# Editing a nanobody against a Promicromonospora polyketide cyclase family protein

The target is a polyketide cyclase/dehydrase/lipid transport protein from Promicromonospora. Its site combines a largely hydrophobic helical patch, strands bearing several arginines, and neighboring loops.

Target sequence: MFVLESVWRPAAPTAQVWSVLADPRFTWPDWWPGLTAGAIHGVVGPDGLAAPGTWTQLRVRSPLGYALRFRLDLTETTAPSDGVPGRARMDVTGDLEGRADVTVSDGAPSSAEVRLLWQVTPRPPWFRAAATLAPAPLAWAHSHVMRAGERGLTAHLSPAPPA

Starting nanobody: QVQLVETGGGLVQPGGSLRLSCAASGFNFSNAIMGWARQVPGKGLEWVSYIITPRFTIYQSSVKGRFTISRDNAKSTVYLQMNSLKPEDTAVYYCARDTYDPYSFDTGGYGVYWGQGTQVTVSS

Predicted starting complex, target first:
């Protein structure tokens, strides 16, 4: 079992960050380098954002040269409101199996804090063997991917000139 | 059709060396994660080594430093160089292709392809 936590601090309000992360079209590949999507099934809730039943197939390219393929299923979601953090829970299946949790809360003025928690077990025999014999390189690769996500999201949320 | 054919086994004295080869066909070899497993008498299958990428290889602790996995993508062949062989290395060695369908989310879509195996015997 890997328990991997990352904290991102994008310079954007909580609601704006939430709307990007919870977009039912699943726009993460637009700003997250090395991440691509296969099939996407978006369920739109009353707030126009992703609701339980939403799922997506992901491919993540590791800096170590391999790719991981897995599916995220949104099982619980609560949008942020009035100082209450937004929270989402996803089941993870595929090359990784377990759960992912995302919390988006207020940070400094005009800033948010995104806390991502992955609690996952590798499924393929090669990946289970690598996790036993080389856990540090795999943890480094995870951190590299997550830092790239933070930089990508931050850039994506920066004000852009009019098209 | 996926085929994996192992060669290079035989009888060797302790401390000797063998090189196993696995000819692969029927799939995109360059994109596949390849490895070696062995069936030791009286035990189940155990993995020996994987070549995940050209720069990322892993080995079971009992063979690390003695065995080297490599691949030649132009020949669709994976190798296992076995040095300093011990009697406990006696086994049937299988070439393995790790198979995963990323869009199948039950256990039926996940598996490993094996060849027919090659016998390695380390005995005085």
């Amino acid at each position: 079992m890997f328990v991997l936590e990352s904290v991102w601090r994008p310079a954007a309000p909580t609601a704006q960050v939430w709307s990007v992360l919870a977009d039912p079209r699943f726009t993460w590949p637009d700003w997250w380098p090395g991440l691509t999507a296969g099939a996407i099934h978006g369920v739109v809730g009353p707030d126009g954002l992703a609701a339980p039943g939403t799922w997506t197939q992901l491919r993540v390219r590791s800096p170590l040269g391999y790719a991981l393929r897995f599916r995220l299923d949104l099982t619980e979601t609560t949008a942020p409101s009035d100082g209450v953090p937004g929270r989402a829970r996803m089941d993870v299946t595929g090359d990784l199996e377990g759960r992912a949790d995302v919390t988006v809360s207020d940070g400094a003025p005009s800033s948010a804090e995104v806390r991502l928690l992955w609690q996952v077990t590798p499924r393929p025999p090669w990946f289970r063997a690598a996790a036993t014999l080389a856990p540090a390189p795999l943890a480094w690769a995870h951190s590299h991917v997550m830092r790239a996500g933070e930089r990508g999201l931050t850039a994506h949320l920066s004000p852009a000139p009019p098209a | 059709q996926v085929q994996l054919v192992e060669t290079g086994g035989g009888l060797v004295q302790p401390g000797g060396s063998l090189r196993l080869s696995c000819a692969a066909s029927g799939f995109n070899f360059s994109n596949a994660i390849m490895g070696w497993a062995r069936q030791v008498p009286g035990k189940g299958l155990e993995w020996v080594s994987y070549i995940i990428t050209p720069r990322f290889t892993i080995y079971q602790s009992s063979v690390k430093g003695r065995f080297t996995i490599s691949r030649d993508n132009a020949k669709s062949t994976v190798y296992l160089q076995m040095n300093s062989l011990k009697p406990e290395d006696t086994a049937v060695y299988y070439c393995a292709r790790d198979t995963y369908d990323p869009y199948s989310f039950d256990t039926g879509g996940y598996g490993v392809y094996w060849g027919q195996g090659t016998q390695v015997t380390v005995s005085s």

Every structure and outcome here reflects a prediction of the interface, not a laboratory measurement. Numbering is sequential along each chain. Edits are always to the binder, whose binding loops are CDR1, CDR2 and CDR3. Each trial is compared with the current lead, the best design so far.

## Trial 1

Problem: What does Pro54Asp + Tyr110Gly, in CDR2 and CDR3, do to the starting design?

Solution: Predicted binding is stronger, and this becomes the current lead. Position 110 gives up its packing on target Pro124, and neither new residue makes steady contact. Binder Tyr100 now meets that proline and binder Phe56 reaches target Leu64, so the benefit may come from the loops resettling.

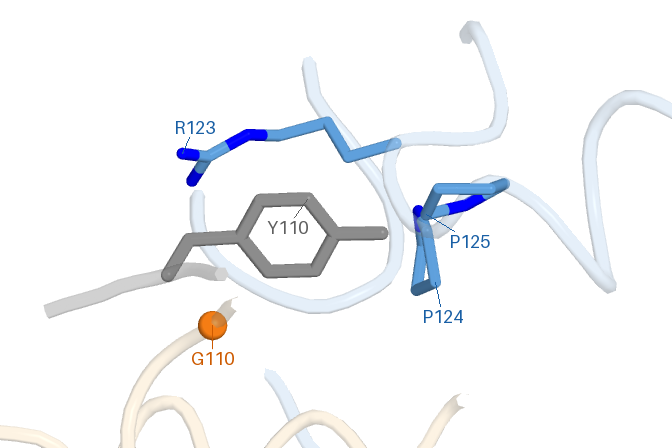
Tyr110Gly, with the old residue gray, the new one orange, and target Arg123, Pro124 and Pro125 blue. Only one of the repeated predictions is pictured each time, with dashes for its possible hydrogen bonds; a bond that most other predictions lack is treated as absent in the text.

## Trial 2

Problem: How does Ile33Trp + Asp98Met + Pro102Leu fare, in CDR1 and CDR3?

Solution: The calculation strongly disfavors it and finds no reliable pose. Binder Ile33 and Asp98 both touch target Trp126 in the current lead, while binder Pro102 meets target Arg69 and Gly94. Crowding around the tryptophan is plausible, but no edit is isolated.

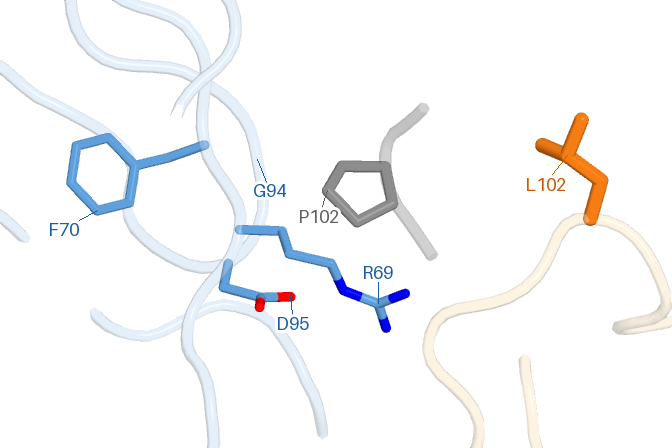
Pro102Leu overlaid on the earlier pose, near target Arg69 and Gly94.

## Trial 3

Problem: What follows from Tyr50Leu + Phe56Leu, which replaces two CDR2 aromatics?

Solution: Computed binding goes down, and the pose shifts. Position 50 loses target Pro125 and Trp126; position 56 keeps target Leu64 and Tyr66 but loses Ala130, Ala134 and Leu138. Leucine is hydrophobic too, but probably cannot span the surface these rings cover.

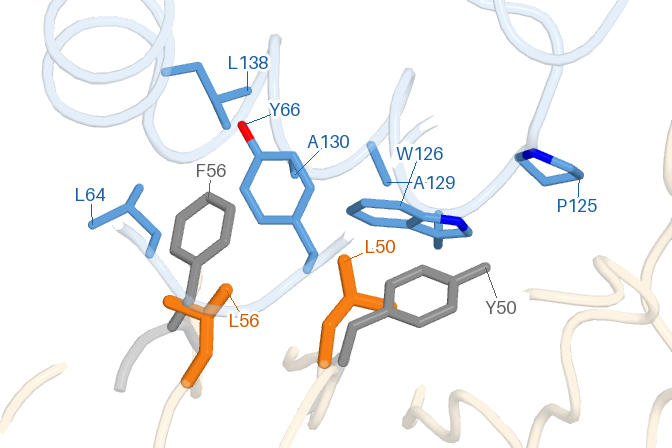
Tyr50Leu + Phe56Leu with target Tyr66, Trp126, Ala130 and Leu138.

## Trial 4

Problem: What happens with Ile52Tyr, in CDR2?

Solution: It is a much poorer predicted binder, with no dependable placement. Binder Ile52 sits against target Tyr66 and Trp126, where a larger ring may not fit.

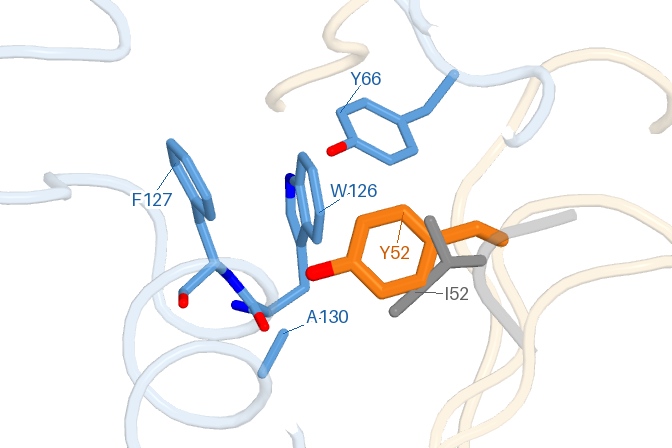
Ile52Tyr overlaid on the earlier pose, beside target Tyr66 and Trp126.

## Trial 5

Problem: What is the effect of Asp98Leu, in CDR3?

Solution: It is predicted to be very harmful, leaving the pose uncertain. Binder Asp98 hydrogen-bonds to the backbone of target Trp126. Neither leucine nor the earlier methionine offers an oxygen to replace the carboxylate, which may explain both results.

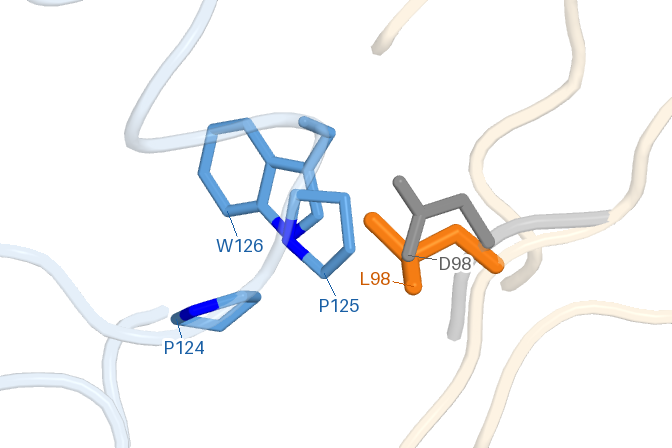
Asp98Leu overlaid on the earlier pose, beside target Pro125 and Trp126.

## Trial 6

Problem: How does the design respond to Tyr100Ser, in CDR3?

Solution: Predicted binding is about the same, and the current lead stays. Tyrosine rests on target Pro124, whereas serine only grazes it and target Asp95. In this arrangement, the ring appears to add little.

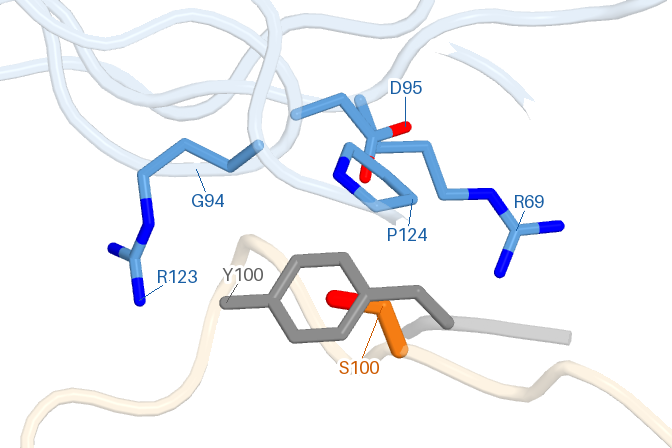
Tyr100Ser with target Asp95 and Pro124.

## Trial 7

Problem: What about Thr53Ile + Tyr100Phe + Tyr103Leu, across CDR2 and CDR3?

Solution: Computed binding falls sharply, and no clear pose emerges. Each edit removes a hydroxyl. Binder Thr53 and Tyr103 hydrogen-bond to the backbones of target Leu64 and Leu58, respectively, making them likelier causes than position 100, which tolerates serine.

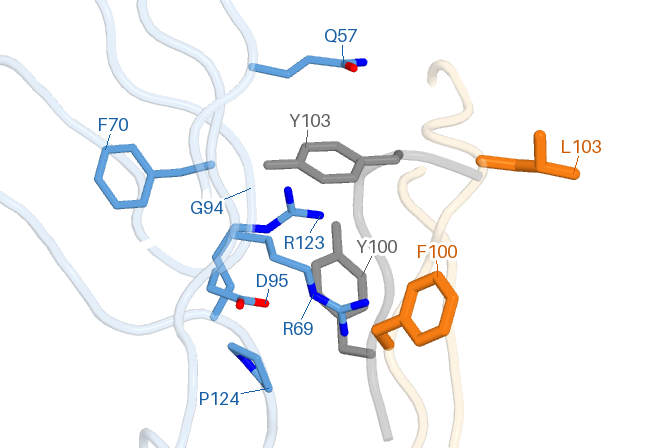
Tyr100Phe + Tyr103Leu overlaid on the earlier pose, near target Gln57, Arg69 and Pro124.

## Trial 8

Problem: What does Ser104Thr, an extra methyl group in CDR3, do?

Solution: The calculation favors it, making it the current lead. Serine has no steady contact, and threonine only brushes target Arg59 and Arg69. The gain may be indirect: binder Tyr100 now hydrogen-bonds to the backbone of target Ala67, and the backbone of binder Asp101 to target Arg69.

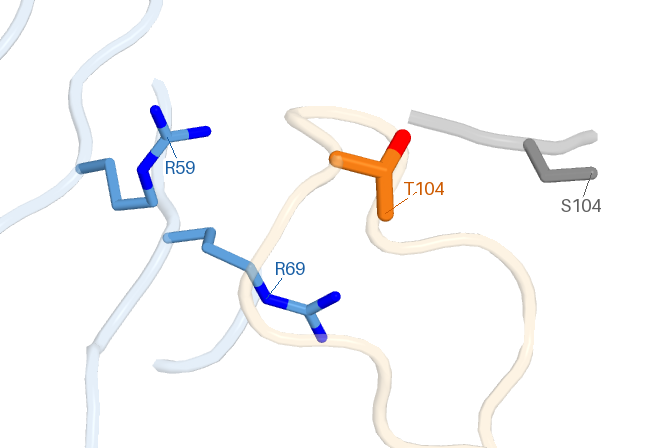
Ser104Thr near target Arg59 and Arg69, with the old binder overlaid on the new pose.

## Trial 9

Problem: How does Pro102Glu + Thr104Ser + Gly110Tyr fare, all in CDR3?

Solution: It is a better predicted binder and becomes the current lead. Where proline made only glancing contact, binder Glu102 forms a salt bridge with target Arg61 and a backbone hydrogen bond to target Arg59.

The other edits restore starting residues, but with new contacts. Binder Ser104 bonds through its backbone to target Arg69. Binder Tyr110 hydrogen-bonds to target Gly94 and Asp95 and lies along target Arg123, Pro124 and Pro125. Replacing proline may let the loop seat a previously dispensable tyrosine, though no edit is tested alone.

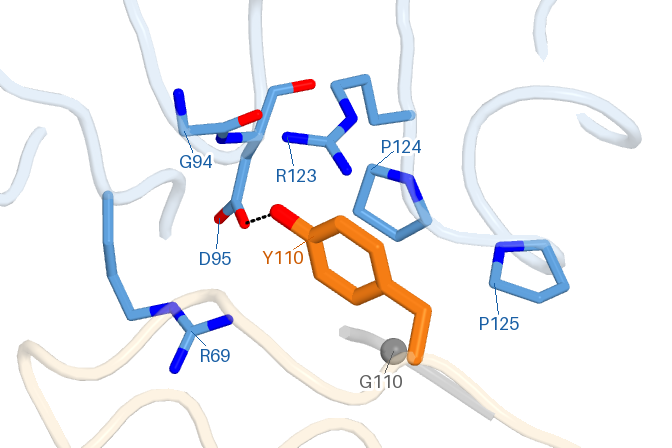
Gly110Tyr with target Gly94, Asp95, Arg123 and Pro124.

## Trial 10

Problem: What comes of Phe105Tyr + Thr107Phe, in CDR3?

Solution: The pair is predicted to be harmless but no real help, and is not kept. Binder Tyr105 bonds to the backbone of target Gly38, and binder Phe107 adds packing on target Phe70 and Thr93. Lost backbone hydrogen bonds to target Arg59 may offset these gains.

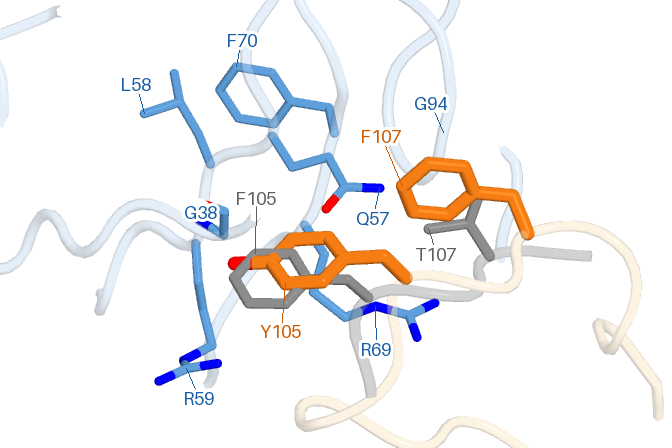
Phe105Tyr + Thr107Phe with target Gly38, Arg59, Arg69 and Phe70.

## Trial 11

Problem: What happens with Arg55Ser + Tyr110Ser, in CDR2 and CDR3?

Solution: Predicted binding is much weaker. Position 55 leaves target Leu64, and position 110 loses its hydrogen bonds to target Gly94 and Asp95. Serine has a hydroxyl but probably lacks tyrosine's reach; either edit could contribute.

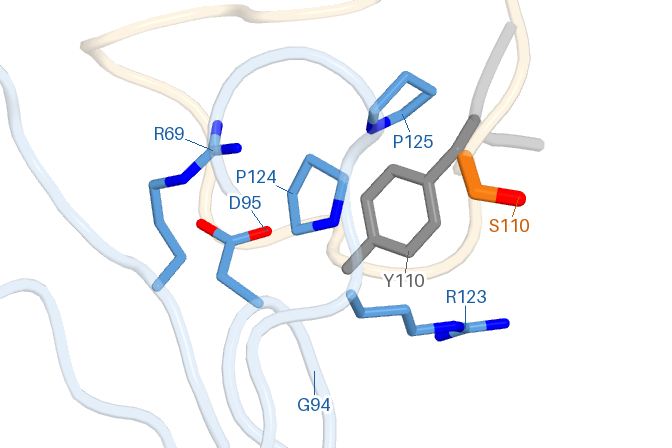
Tyr110Ser with target Gly94, Asp95 and Arg123.

## Trial 12

Problem: How does Arg55Asn + Tyr100Glu + Glu102Tyr, which redistributes charge in CDR2 and CDR3, compare?

Solution: It is strongly disfavored by the calculation. Position 55 loses target Leu64, and position 102 its salt bridge to target Arg61. Binder Tyr100, by now bonded to target Ala67, Arg69 and Asp95, gives way to a glutamate without lasting contact, perhaps repelled by that aspartate. These losses cannot be separated.

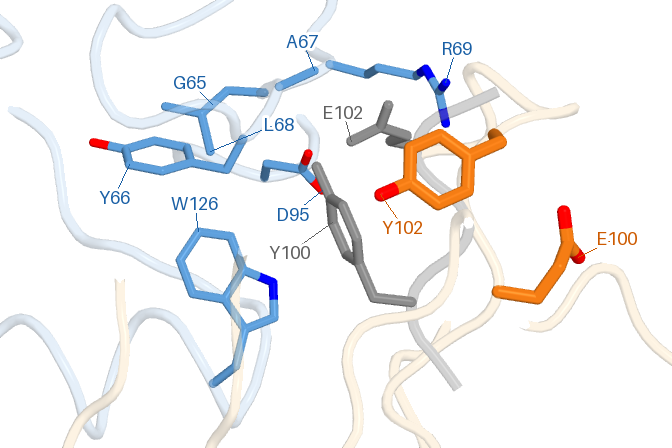
Tyr100Glu + Glu102Tyr with target Ala67, Arg69 and Asp95.

## Trial 13

Problem: What does Thr53Met do in CDR2?

Solution: Computed binding goes down steeply. The hydrogen bond to the backbone of target Leu64 disappears, methionine merely skims target Gly65, and binder Phe56 and Ile58 lose some helical contacts. A small polar residue seems to anchor this loop, consistent with trial 7.

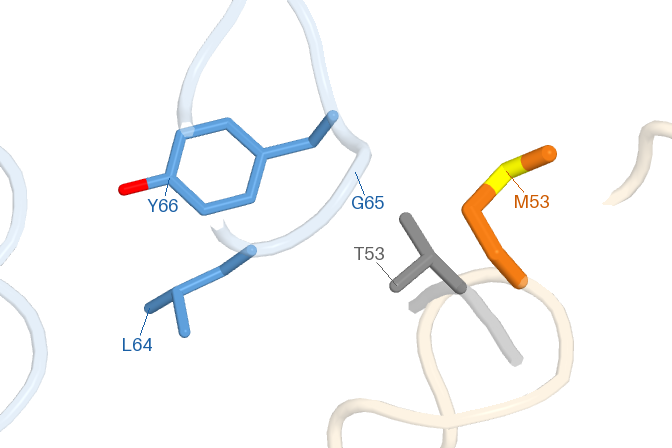
Thr53Met with target Leu64, Gly65 and Tyr66.

## Trial 14

Problem: What results from Ile33Leu + Tyr100Trp + Gly111Glu, in CDR1 and CDR3?

Solution: This is a poorer predicted binder. Binder Leu33 still touches target Trp126, and position 111 still has no steady partner. Binder Trp100 keeps a hydrogen bond to target Asp95 but loses those to Ala67 and Arg69. That loss, or giving up glycine's flexibility, may be responsible.

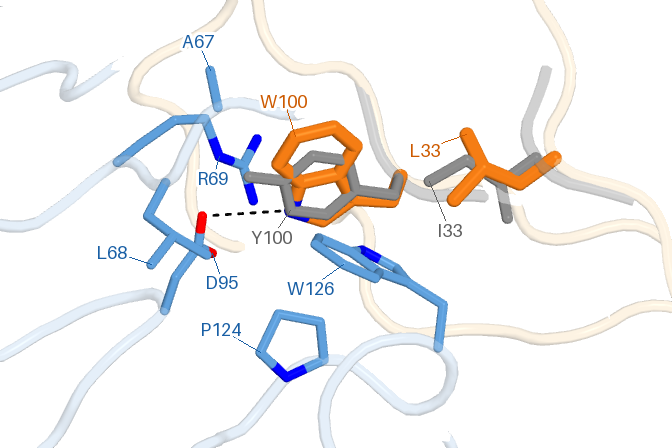
Ile33Leu + Tyr100Trp with target Ala67, Arg69, Asp95 and Trp126.

## Trial 15

Problem: How does Tyr103Asp, in CDR3, affect the design?

Solution: Computed binding is essentially unchanged, so the current lead stays. Both residues bond to target Arg59 through their own backbone, which likely makes the side chain unimportant in this pose.

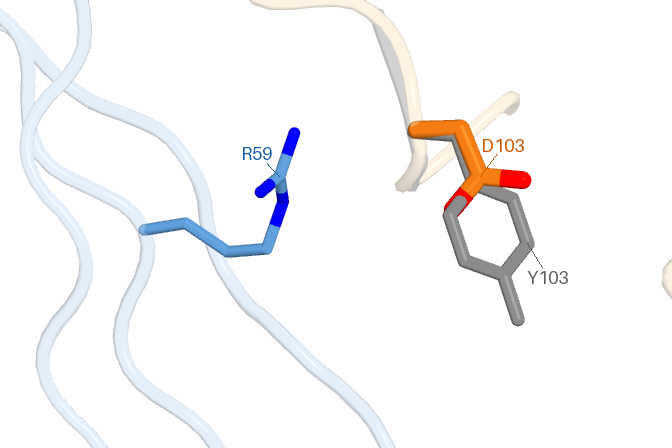
Tyr103Asp beside target Arg59.

## Trial 16

Problem: What is the effect of Tyr110Leu, in CDR3?

Solution: Predicted binding is far weaker. Leucine retains target Arg123 but loses the packing on target Pro124 and Pro125 and the hydrogen bonds to Gly94 and Asp95. Binder Asp98 and Tyr100 also lose hydrogen bonds. Unlike in trial 1, the tyrosine now appears to support a wider network.

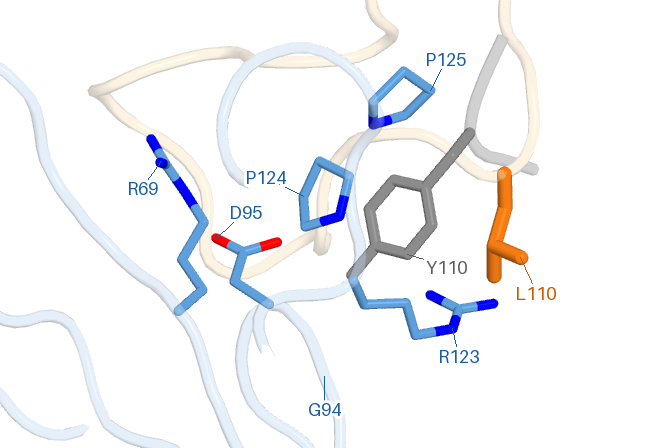
Tyr110Leu with target Gly94, Asp95, Arg123 and Pro125.

## Trial 17

Problem: How does Glu102Asp + Thr107Pro + Tyr110Pro fare in CDR3?

Solution: The set is predicted to be very harmful. The shorter binder Asp102 pairs with target Arg69 instead of Arg61, binder Pro107 keeps only target Gly94, and binder Pro110 has no stable contact. Losing the tyrosine could suffice, though prolines may also distort the loop.

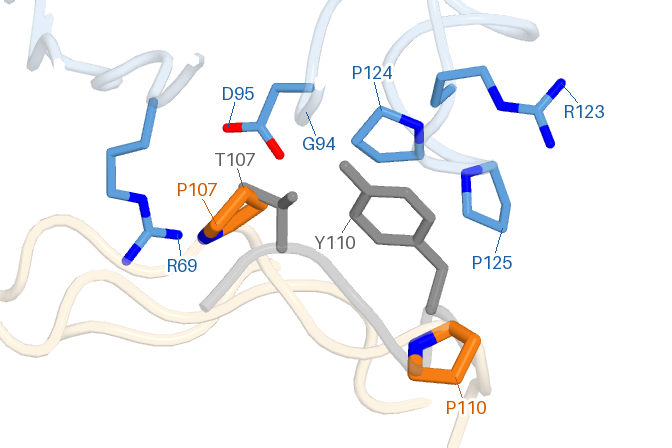
Thr107Pro + Tyr110Pro with target Arg69, Gly94 and Asp95.

## Trial 18

Problem: What follows from Ile52Thr + Glu102Tyr + Phe105Tyr, in CDR2 and CDR3?

Solution: The calculation heavily disfavors it and cannot place it reliably. In the current lead, binder Ile52 contacts target Trp126, binder Glu102 pairs with target Arg61, and binder Phe105 covers the strands. Since trial 10 tolerates Phe105Tyr, the other edits are likelier causes.

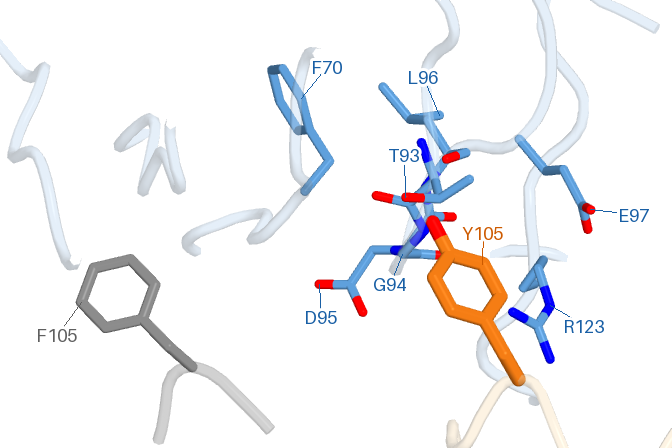
Phe105Tyr overlaid on the earlier pose, with target Phe70, Thr93 and Gly94.

## What this target wants

The best design comes from trial 9: QVQLVETGGGLVQPGGSLRLSCAASGFNFSNAIMGWARQVPGKGLEWVSYIITDRFTIYQSSVKGRFTISRDNAKSTVYLQMNSLKPEDTAVYYCARDTYDEYSFDTGGYGVYWGQGTQVTVSS

It differs from the start only by Pro54Asp + Pro102Glu, yet its predicted binding is far stronger, with a confidently modelled interface. Binder Asp54 has no steady contact, so contacts do not explain its role.

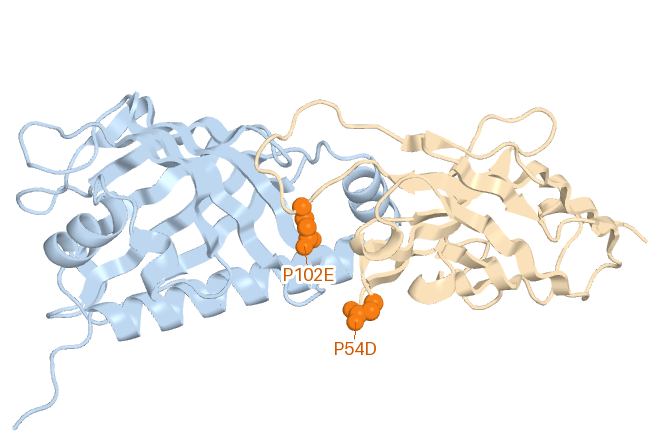
The final complex, with the target pale blue, the binder pale orange, and Pro54Asp + Pro102Glu as orange spheres.

Around target Trp126, Tyr66 and the helical patch, the predictions favor fitted hydrophobic side chains: aromatics at binder positions 50 and 56, and isoleucine at 52. They also favor short polar residues, binder Thr53 and Asp98, that bond to the target's backbone.

Toward the strands and loops, they favor binder Glu102 reaching target Arg61, a CDR3 backbone bonded to target Arg59 and Arg69, and binder Tyr100 and Tyr110 meeting target Asp95. These tyrosines seem to matter only once the loop positions them to hydrogen-bond.

In that arrangement, binder position 103 tolerates aspartate, and 105 and 107 tolerate an aromatic pair. The predictions argue against greasy replacements for the polar anchors, a bulky ring at 52, and trimming well-seated aromatics.